User: What surface does this 93-residue minibinder cover on its target, a metal-binding protein from Alphaproteobacteria, or possibly one domain of it?

Target: MAAPGVTVFVCVSCRDGGDADMRPGALLLEALRARLTERKLDIAVEPVECLAVCKRPATVAFAGDGKWTYVIGDLDGGVHVDELIDSAQSFAATDNGIVAWKDRPACFKKGVVSRTPPLR

Starting binder: SSLLRRRIYRRLRRVFSGKEAAVIADGIMVAHAGEDSSRYKREIFSIHESLKNAGETKRAKAAKAILEALPEVKEYSDDTVLLMVDDILLVYQ

Structure prediction before any mutation:
């Protein structure tokens, strides 16, 4: 099985600082999966318990073999789902995960929390 | 701040000469502060053209990408400015 060009890891455990019962990542995951179905896109999406960035919920990570890993925060499932999908598609299309700055939606500029070099 | 400029300059020096890096760093700082960056836009365009004419295609593309990003940088945090510089340079490596 060929490795996907991107896996989007969605942090599902972090709480909204203003509402202890809210899990913005779980809402984002639900919205993301629904929108991918609507657009007929086959992007790998996986839940993860925590990405350790609970002060900027909702948070995802973009990962792929041989690519830089990006953690993106401040995501809202009612606002950012399409630009997140577009960002993931652009990431997948690169060899190393580094998308040209002009091709990044705002979530993939101002929302970037960290980036980690590929293992190799 | 002087710390931010130093961090930008050090990144740019991986790719650009001292004179080029100083001009580009100053242009980024002026634009980030929301000040009139028109002089620096012209100087950075001149750097881009000089590198292009010298066959330094990768460096020329990096300079042009920075120039194209200048209108947005006043809206960025310091960390986003540094990310922009890092990722632009990495794209054209």
């Amino acid at each position: 099985m060929a490795a996907p060009g991107v896996t989007v890891f969605v942090c599902v455990s972090c709480r909204d600082g203003g509402d202890a019962d809210m899990r913005p990542g779980a809402l984002l995951l639900e919205a993301l999966r629904a929108r991918l179905t609507e657009r007929k896109l086959d992007i790998a999406v996986e839940p993860v318990e925590c990405l350790a960035v609970c002060k900027r919920p909702a948070t995802v990570a973009f990962a792929g073999d041989g690519k830089w890993t990006y953690v993106i925060g401040d995501l809202d499932g009612g606002v950012h789902v399409d630009e997140l999908i577009d960002s993931a598609q652009s990431f997948a299309a690169t060899d190393n995960g580094i998308v040209a700055w002009k091709d990044r939606p705002a979530c993939f500029k101002k929302g970037v929390v960290s980036r980690t070099p590929p293992l190799r | 701040s002087s710390l931010l400029r130093r961090r930008i300059y050090r990144r740019l020096r991986r790719v650009f000469s001292g004179k080029e890096a100083a001009v580009i760093a100053d242009g980024i700082m002026v634009a980030h502060a929301g000040e009139d960056s028109s002089r620096y836009k012209r100087e950075i365009f001149s750097i881009h053209e000089s590198l292009k004419n010298a066959g330094e295609t990768k460096r020329a593309k990096a300079a042009k990408a920075i120039l194209e990003a200048l209108p947005e940088v006043k809206e960025y945090s310091d960390d986003t400015v540094l990310l922009m510089v890092d990722d632009i340079l990495l794209v054209y490596q």

Advisor: It covers a patch where the target's Trp101, Ile98 and Val112 lie among the positively charged Arg104, Lys109, Lys110 and Arg115. The binder meets it mostly with helix 5, assisted by helix 4 and the connecting loop. All structures and effects here are computed rather than measured, with each effect judged from a predicted interface.

User: Is binding diminished with asparagine in place of the binder's Leu83 and glutamate in place of its Asp87?

Advisor: Yes, predicted binding is diminished. In helix 5, Asn83 trades packing against the target's Trp101 and Val112 for a hydrogen bond to Arg115. Glu87 keeps aspartate's hydrogen bond to target Tyr70 and salt bridges to Arg104 and Arg115, but the binder's Val91 loses target Ile98. Reduced nonpolar contact may be the cost.

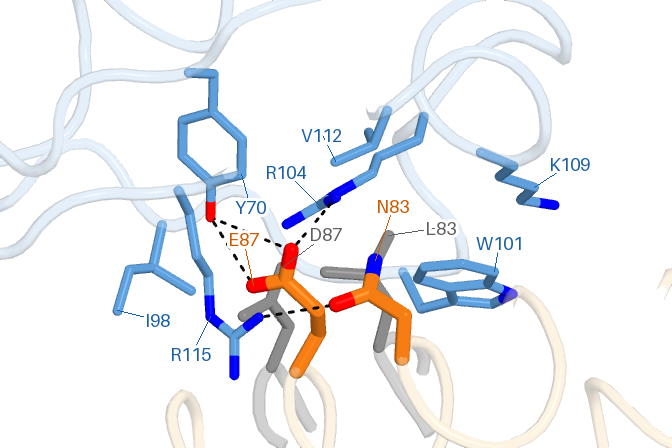
Asn83 and Glu87 near target Tyr70, Trp101 and Arg115, with old side chains gray, new ones orange and target residues blue. Dashes in these pictures mark polar contacts in a single prediction; the text follows the consensus of the predictions, so the two can differ.

User: Would arginine in place of Met84 and valine in place of Asp87 make it bind any differently?

Advisor: Yes, far more weakly in the prediction, which finds no reliable placement. Met84's packing on target Trp101 and Asp87's salt bridges are given up, and added positive charge probably suits this basic patch poorly.

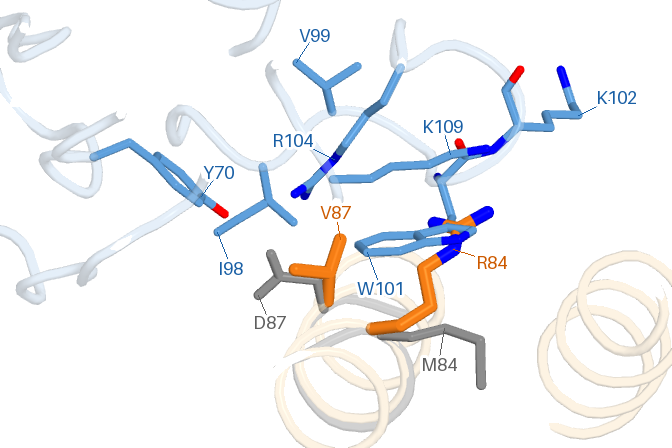
Arg84 and Val87, laid onto the earlier pose, near target Trp101 and Arg104.

User: Does lysine in place of both Tyr76 and Asp86 strengthen binding?

Advisor: No, predicted binding gets far weaker, and the arrangement is uncertain. The loop residue Tyr76 ordinarily hydrogen-bonds to target Trp101 and rests against it and Lys110, while Asp86 pairs with target Arg115. Lysines might be repelled at both sites.

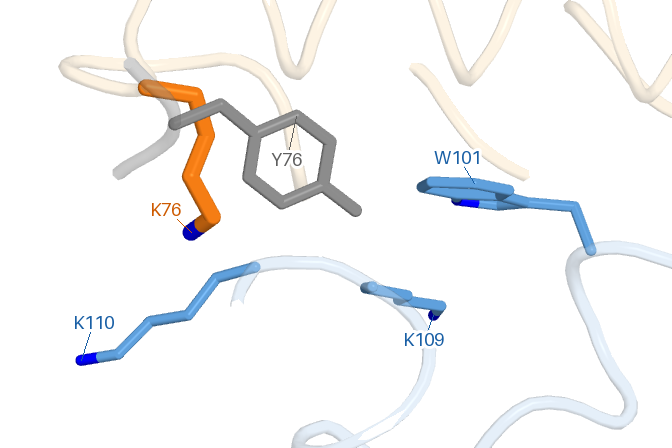
Lysine in place of Tyr76, near target Trp101, Lys109 and Lys110.

User: Is binding diminished with glutamine in place of Asp87 alone?

Advisor: Yes, sharply, in the prediction, and no dependable complex emerges. Glutamine can form hydrogen bonds but is neutral, which suggests that the salt bridges to the target's Arg104 and Arg115 matter greatly.

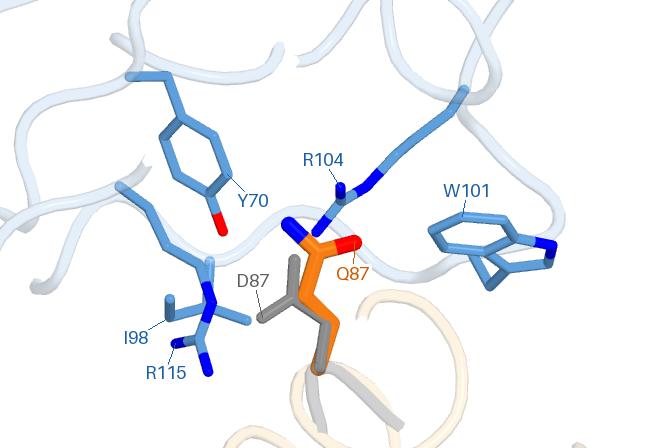
Gln87, laid onto the earlier pose, near target Tyr70, Arg104 and Arg115.

User: Would lysine in place of both Glu75 and Leu83 change binding?

Advisor: Yes, it is predicted to be far weaker, with no trustworthy pose. Glu75, in helix 4, only grazes target Lys110, whereas Leu83 sits against target Trp101 and Val112. Charge repulsion and lost hydrophobic packing could both contribute.

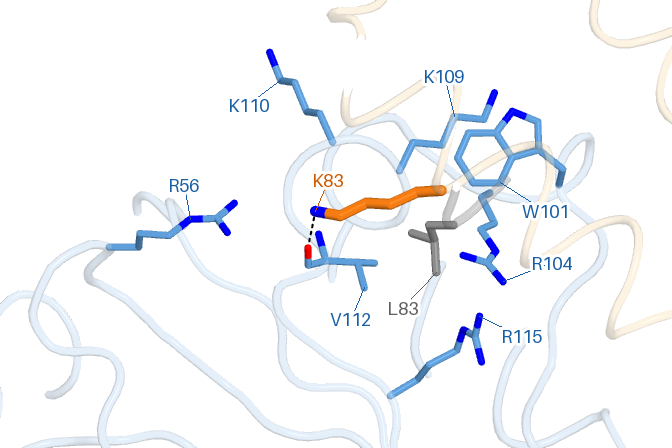
Lysine in place of Leu83, near target Trp101 and Val112.

User: Does glutamine in place of Val15 strengthen binding?

Advisor: No, computed binding stays about the same. This helix 1 position makes no lasting contact with the target with either side chain, so the mutation is set aside.

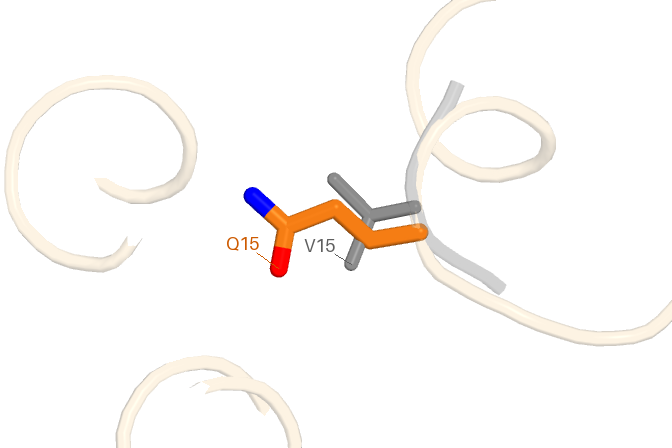
Glutamine in place of Val15, with no target residue close enough to draw.

User: Is binding diminished with glutamine in place of Asp86?

Advisor: No, it is predicted to be essentially undiminished. The salt bridge from this helix 5 position to target Arg115 becomes a hydrogen bond with some packing, which apparently compensates. Asp86 stays.

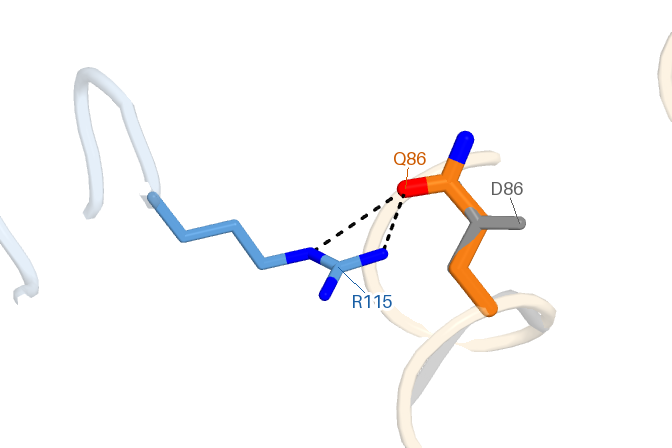
Glutamine in place of Asp86, beside target Arg115.

User: Would serine in place of Asp87 make any difference?

Advisor: Yes, the variant is expected to bind more weakly. Serine touches the target's Trp101 and hydrogen-bonds to Arg104, but loses both salt bridges and the bond to Tyr70. A hydroxyl seems only a partial substitute for a carboxylate.

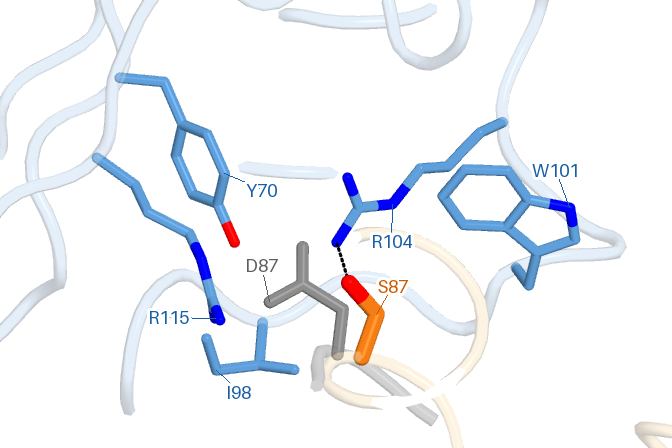
Serine in place of Asp87, near target Tyr70, Trp101 and Arg104.

User: Do asparagine in place of Leu83 and phenylalanine in place of Leu90 strengthen binding?

Advisor: No, modelled binding gets weaker. Phe90, in helix 5, lies against the target's Trp68 and Ile98 as leucine does, while Asn83 scarcely reaches target Trp101 and Val112. That lost packing is a plausible cause, though the two mutations are not separated.

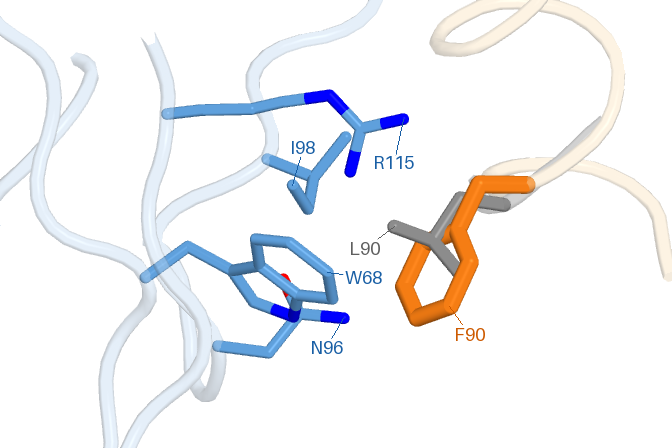
Phenylalanine in place of Leu90, near target Trp68 and Ile98.

User: Is binding diminished with alanine in place of Leu90?

Advisor: No, predicted binding is enhanced, making this the best design so far, and Ala90 is carried forward. The small side chain still meets target Ile98 but no longer reaches Trp68. Alanine generally favors helices, but the contacts themselves do not explain the gain.

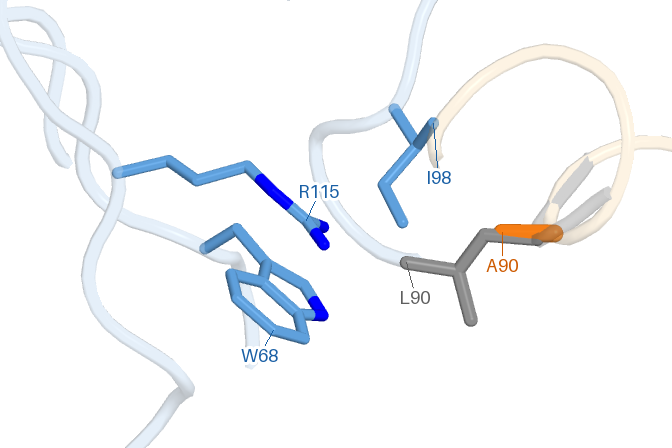
Alanine in place of Leu90, near target Trp68 and Ile98.

User: Would glutamine in place of Tyr76 and lysine in place of Leu83 make that design bind differently?

Advisor: Yes, far more weakly by prediction, without a convincing placement. Both original side chains lean on target Trp101, and flexible polar replacements probably cover its broad ring poorly.

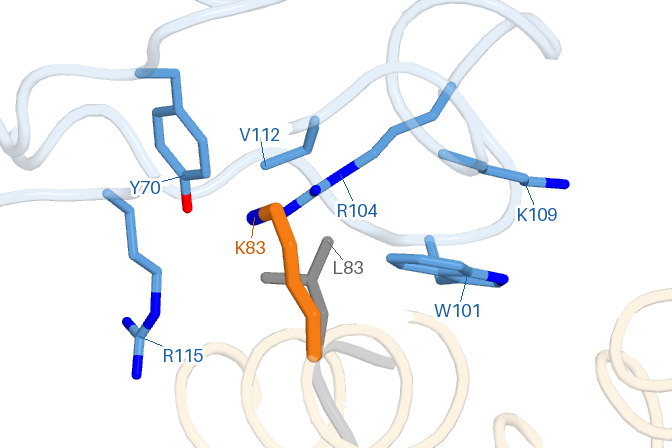
Lys83, laid onto the earlier pose, near target Trp101 and Val112.

User: Does tyrosine in place of both Asp78 and Val91 strengthen binding?

Advisor: Yes, it strengthens predicted binding, and both helix 5 mutations join the best design so far. Val91 touches only the target's Ile98, whereas Tyr91 spreads across its loop residues Ile98, Val99 and Ala100. Position 78 has no persistent target contact before or after. The ring's wider coverage may explain the gain, but neither mutation is tested alone.

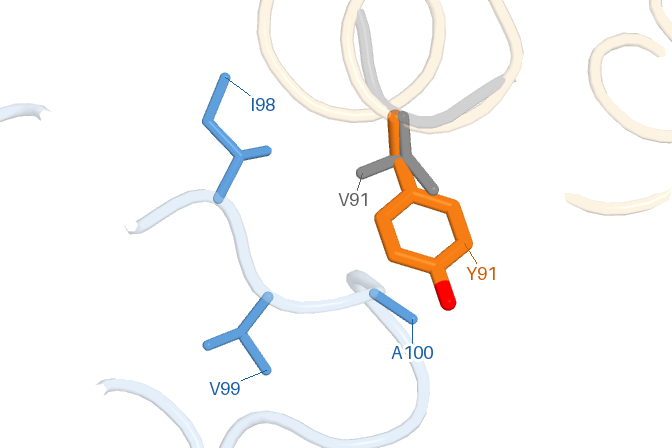
Tyrosine in place of Val91, near target Ile98, Val99 and Ala100.

User: Is binding diminished with asparagine in place of Asp87?

Advisor: Yes, greatly, according to the prediction, and the binder sits differently. Asn87 hydrogen-bonds to the backbone of target Arg115 and touches Pro117, abandoning aspartate's network with Tyr70 and both arginine side chains. Since asparagine is nearly aspartate's size, the missing charge is the likely reason.

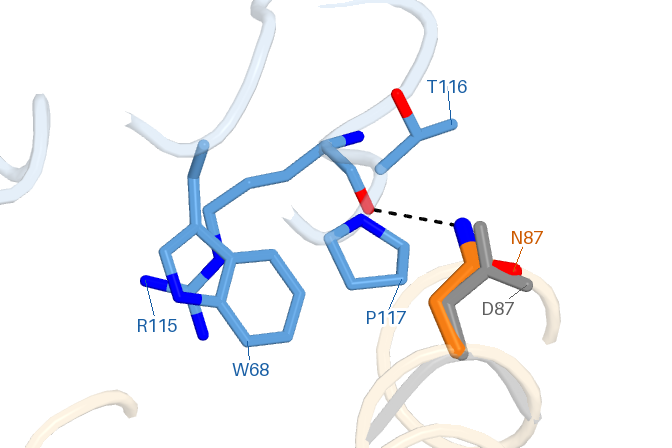
Asn87, with the old binder laid onto the new pose, near target Arg115 and Pro117.

User: Would asparagine in place of Leu83 and proline in place of Asp86 alter binding?

Advisor: Yes, computed binding is far weaker. Asn83 exchanges leucine's packing for a hydrogen bond to the backbone of target Val112, and Pro86 merely brushes target Arg115, with no salt bridge. Proline, lacking a backbone amide hydrogen, may also distort helix 5.

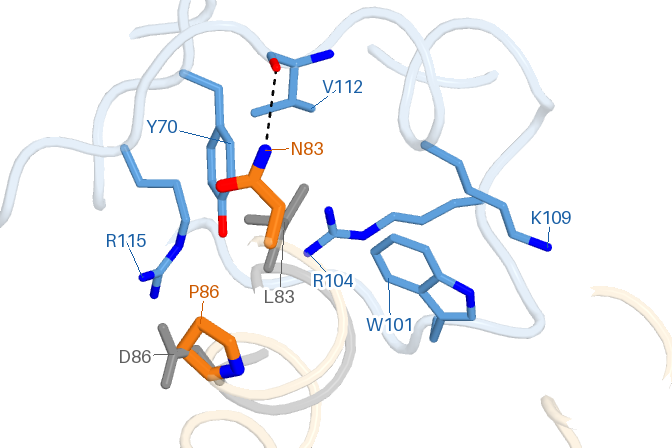
Asn83 and Pro86, near target Trp101, Val112 and Arg115.

User: Does aspartate in place of Glu72 strengthen binding?

Advisor: No, binding is predicted to stay about the same, and Glu72 remains. The shorter side chain in helix 4 loses the salt bridge to target Lys109, suggesting that this pairing contributes little.

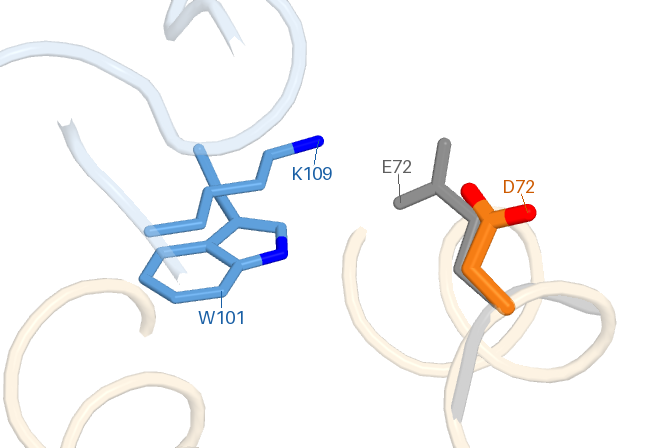
Aspartate in place of Glu72, near target Trp101 and Lys109.

User: Is binding diminished with tryptophan in place of Asp87?

Advisor: Yes, predicted binding falls steeply, leaving the binder's position unresolved. A bulky neutral ring cannot reproduce the salt bridges to the target's Arg104 and Arg115, and may also crowd the site.

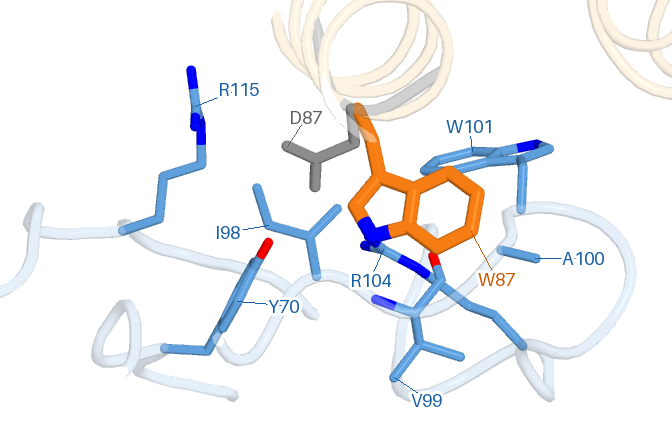
Trp87, laid onto the earlier pose, near target Tyr70, Arg104 and Arg115.

User: Would arginine in place of Tyr76 leave binding any different?

Advisor: Yes, it is modelled as weaker. Arg76 makes no stable contact, giving up tyrosine's hydrogen bond to target Trp101 and its packing there and on Lys110. The binder's Glu72 now hydrogen-bonds to and rests against target Trp101, apparently without making up the loss.

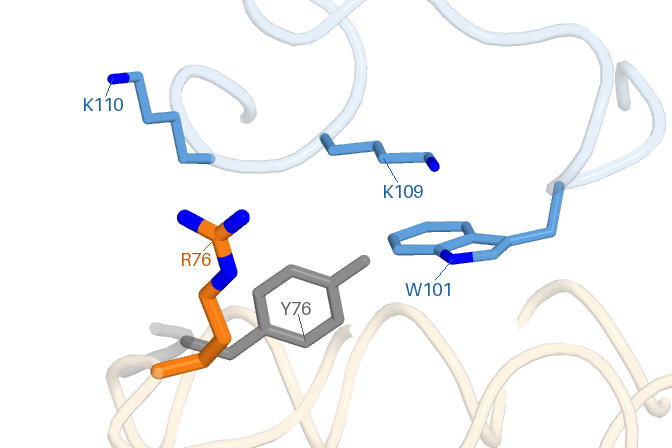
Arginine in place of Tyr76, near target Trp101 and Lys110.

User: Does isoleucine in place of Ala90 strengthen binding?

Advisor: No, expected binding stays about the same, so Ala90 is kept. In this design alanine only skims target Ile98, while isoleucine packs against both Ile98 and Trp68. The extra contact seems to add little, yet it also argues against small size alone explaining alanine's earlier gain.

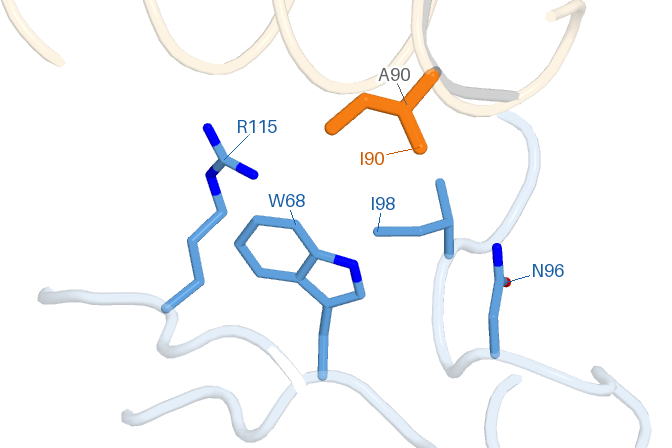
Isoleucine in place of Ala90, near target Trp68 and Ile98.

User: Is binding diminished with isoleucine in place of Leu83?

Advisor: No, it is about equal in the prediction, and Leu83 stays. Isoleucine leaves the target's Trp101 and lies along Val112, Val113, Ser114 and Arg115. Meanwhile, the binder's Glu72 and Tyr76 gain packing on target Lys109, and its Thr80 hydrogen-bonds to the backbone of target Lys110. These contacts may offset the loss.

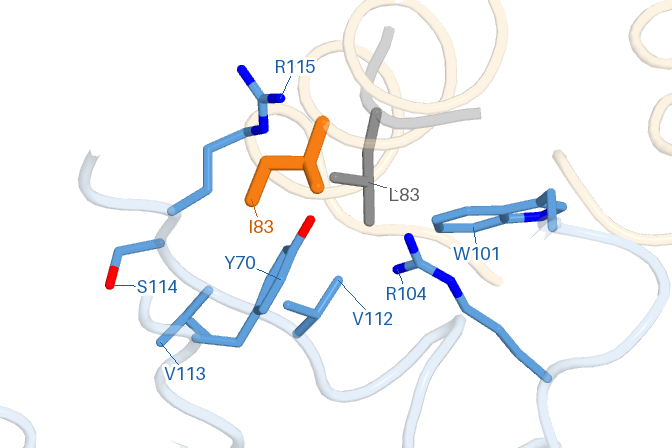
Isoleucine in place of Leu83, near target Trp101, Val112 and Arg115.

User: Which design is best overall?

Advisor: It has alanine in place of Leu90 and tyrosine in place of both Asp78 and Val91. It is predicted to bind far better than the starting binder, with a confidently modelled interface.

Final binder: SSLLRRRIYRRLRRVFSGKEAAVIADGIMVAHAGEDSSRYKREIFSIHESLKNAGETKRAKAAKAILEALPEVKEYSYDTVLLMVDDILAYYQ

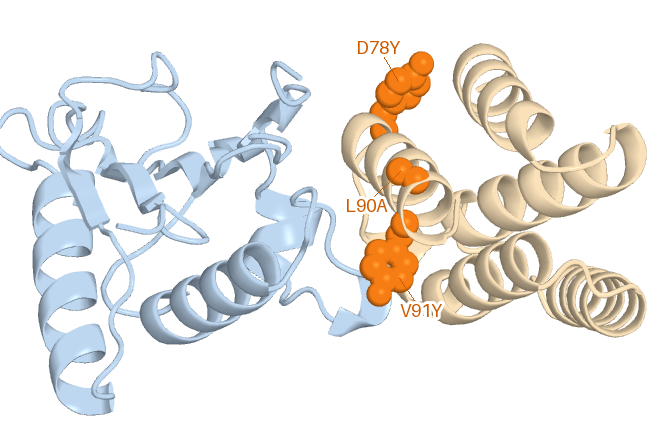
The whole final complex, with the target pale blue, the binder pale orange and side chains that differ from the start as orange spheres.

User: What does this target want from a binder?

Advisor: The predictions most clearly favor aspartate at binder position 87, joining the target's Tyr70, Arg104 and Arg115. Every neutral replacement tried does worse, and glutamate appears only alongside another mutation. The salt bridges from binder positions 72 and 86 look individually dispensable.

They also favor surrounding target Trp101 with the binder's Tyr76, Thr80, Met84 and Ile88, and placing leucine or isoleucine at 83 against target Val112. Alanine or isoleucine suits position 90, and tyrosine at 91, introduced together with Tyr78, covers the target's loop from Ile98 to Ala100.

They disfavor new positive charges facing this basic surface, polar side chains at 83 and proline within helix 5, although most of that evidence comes from paired mutations.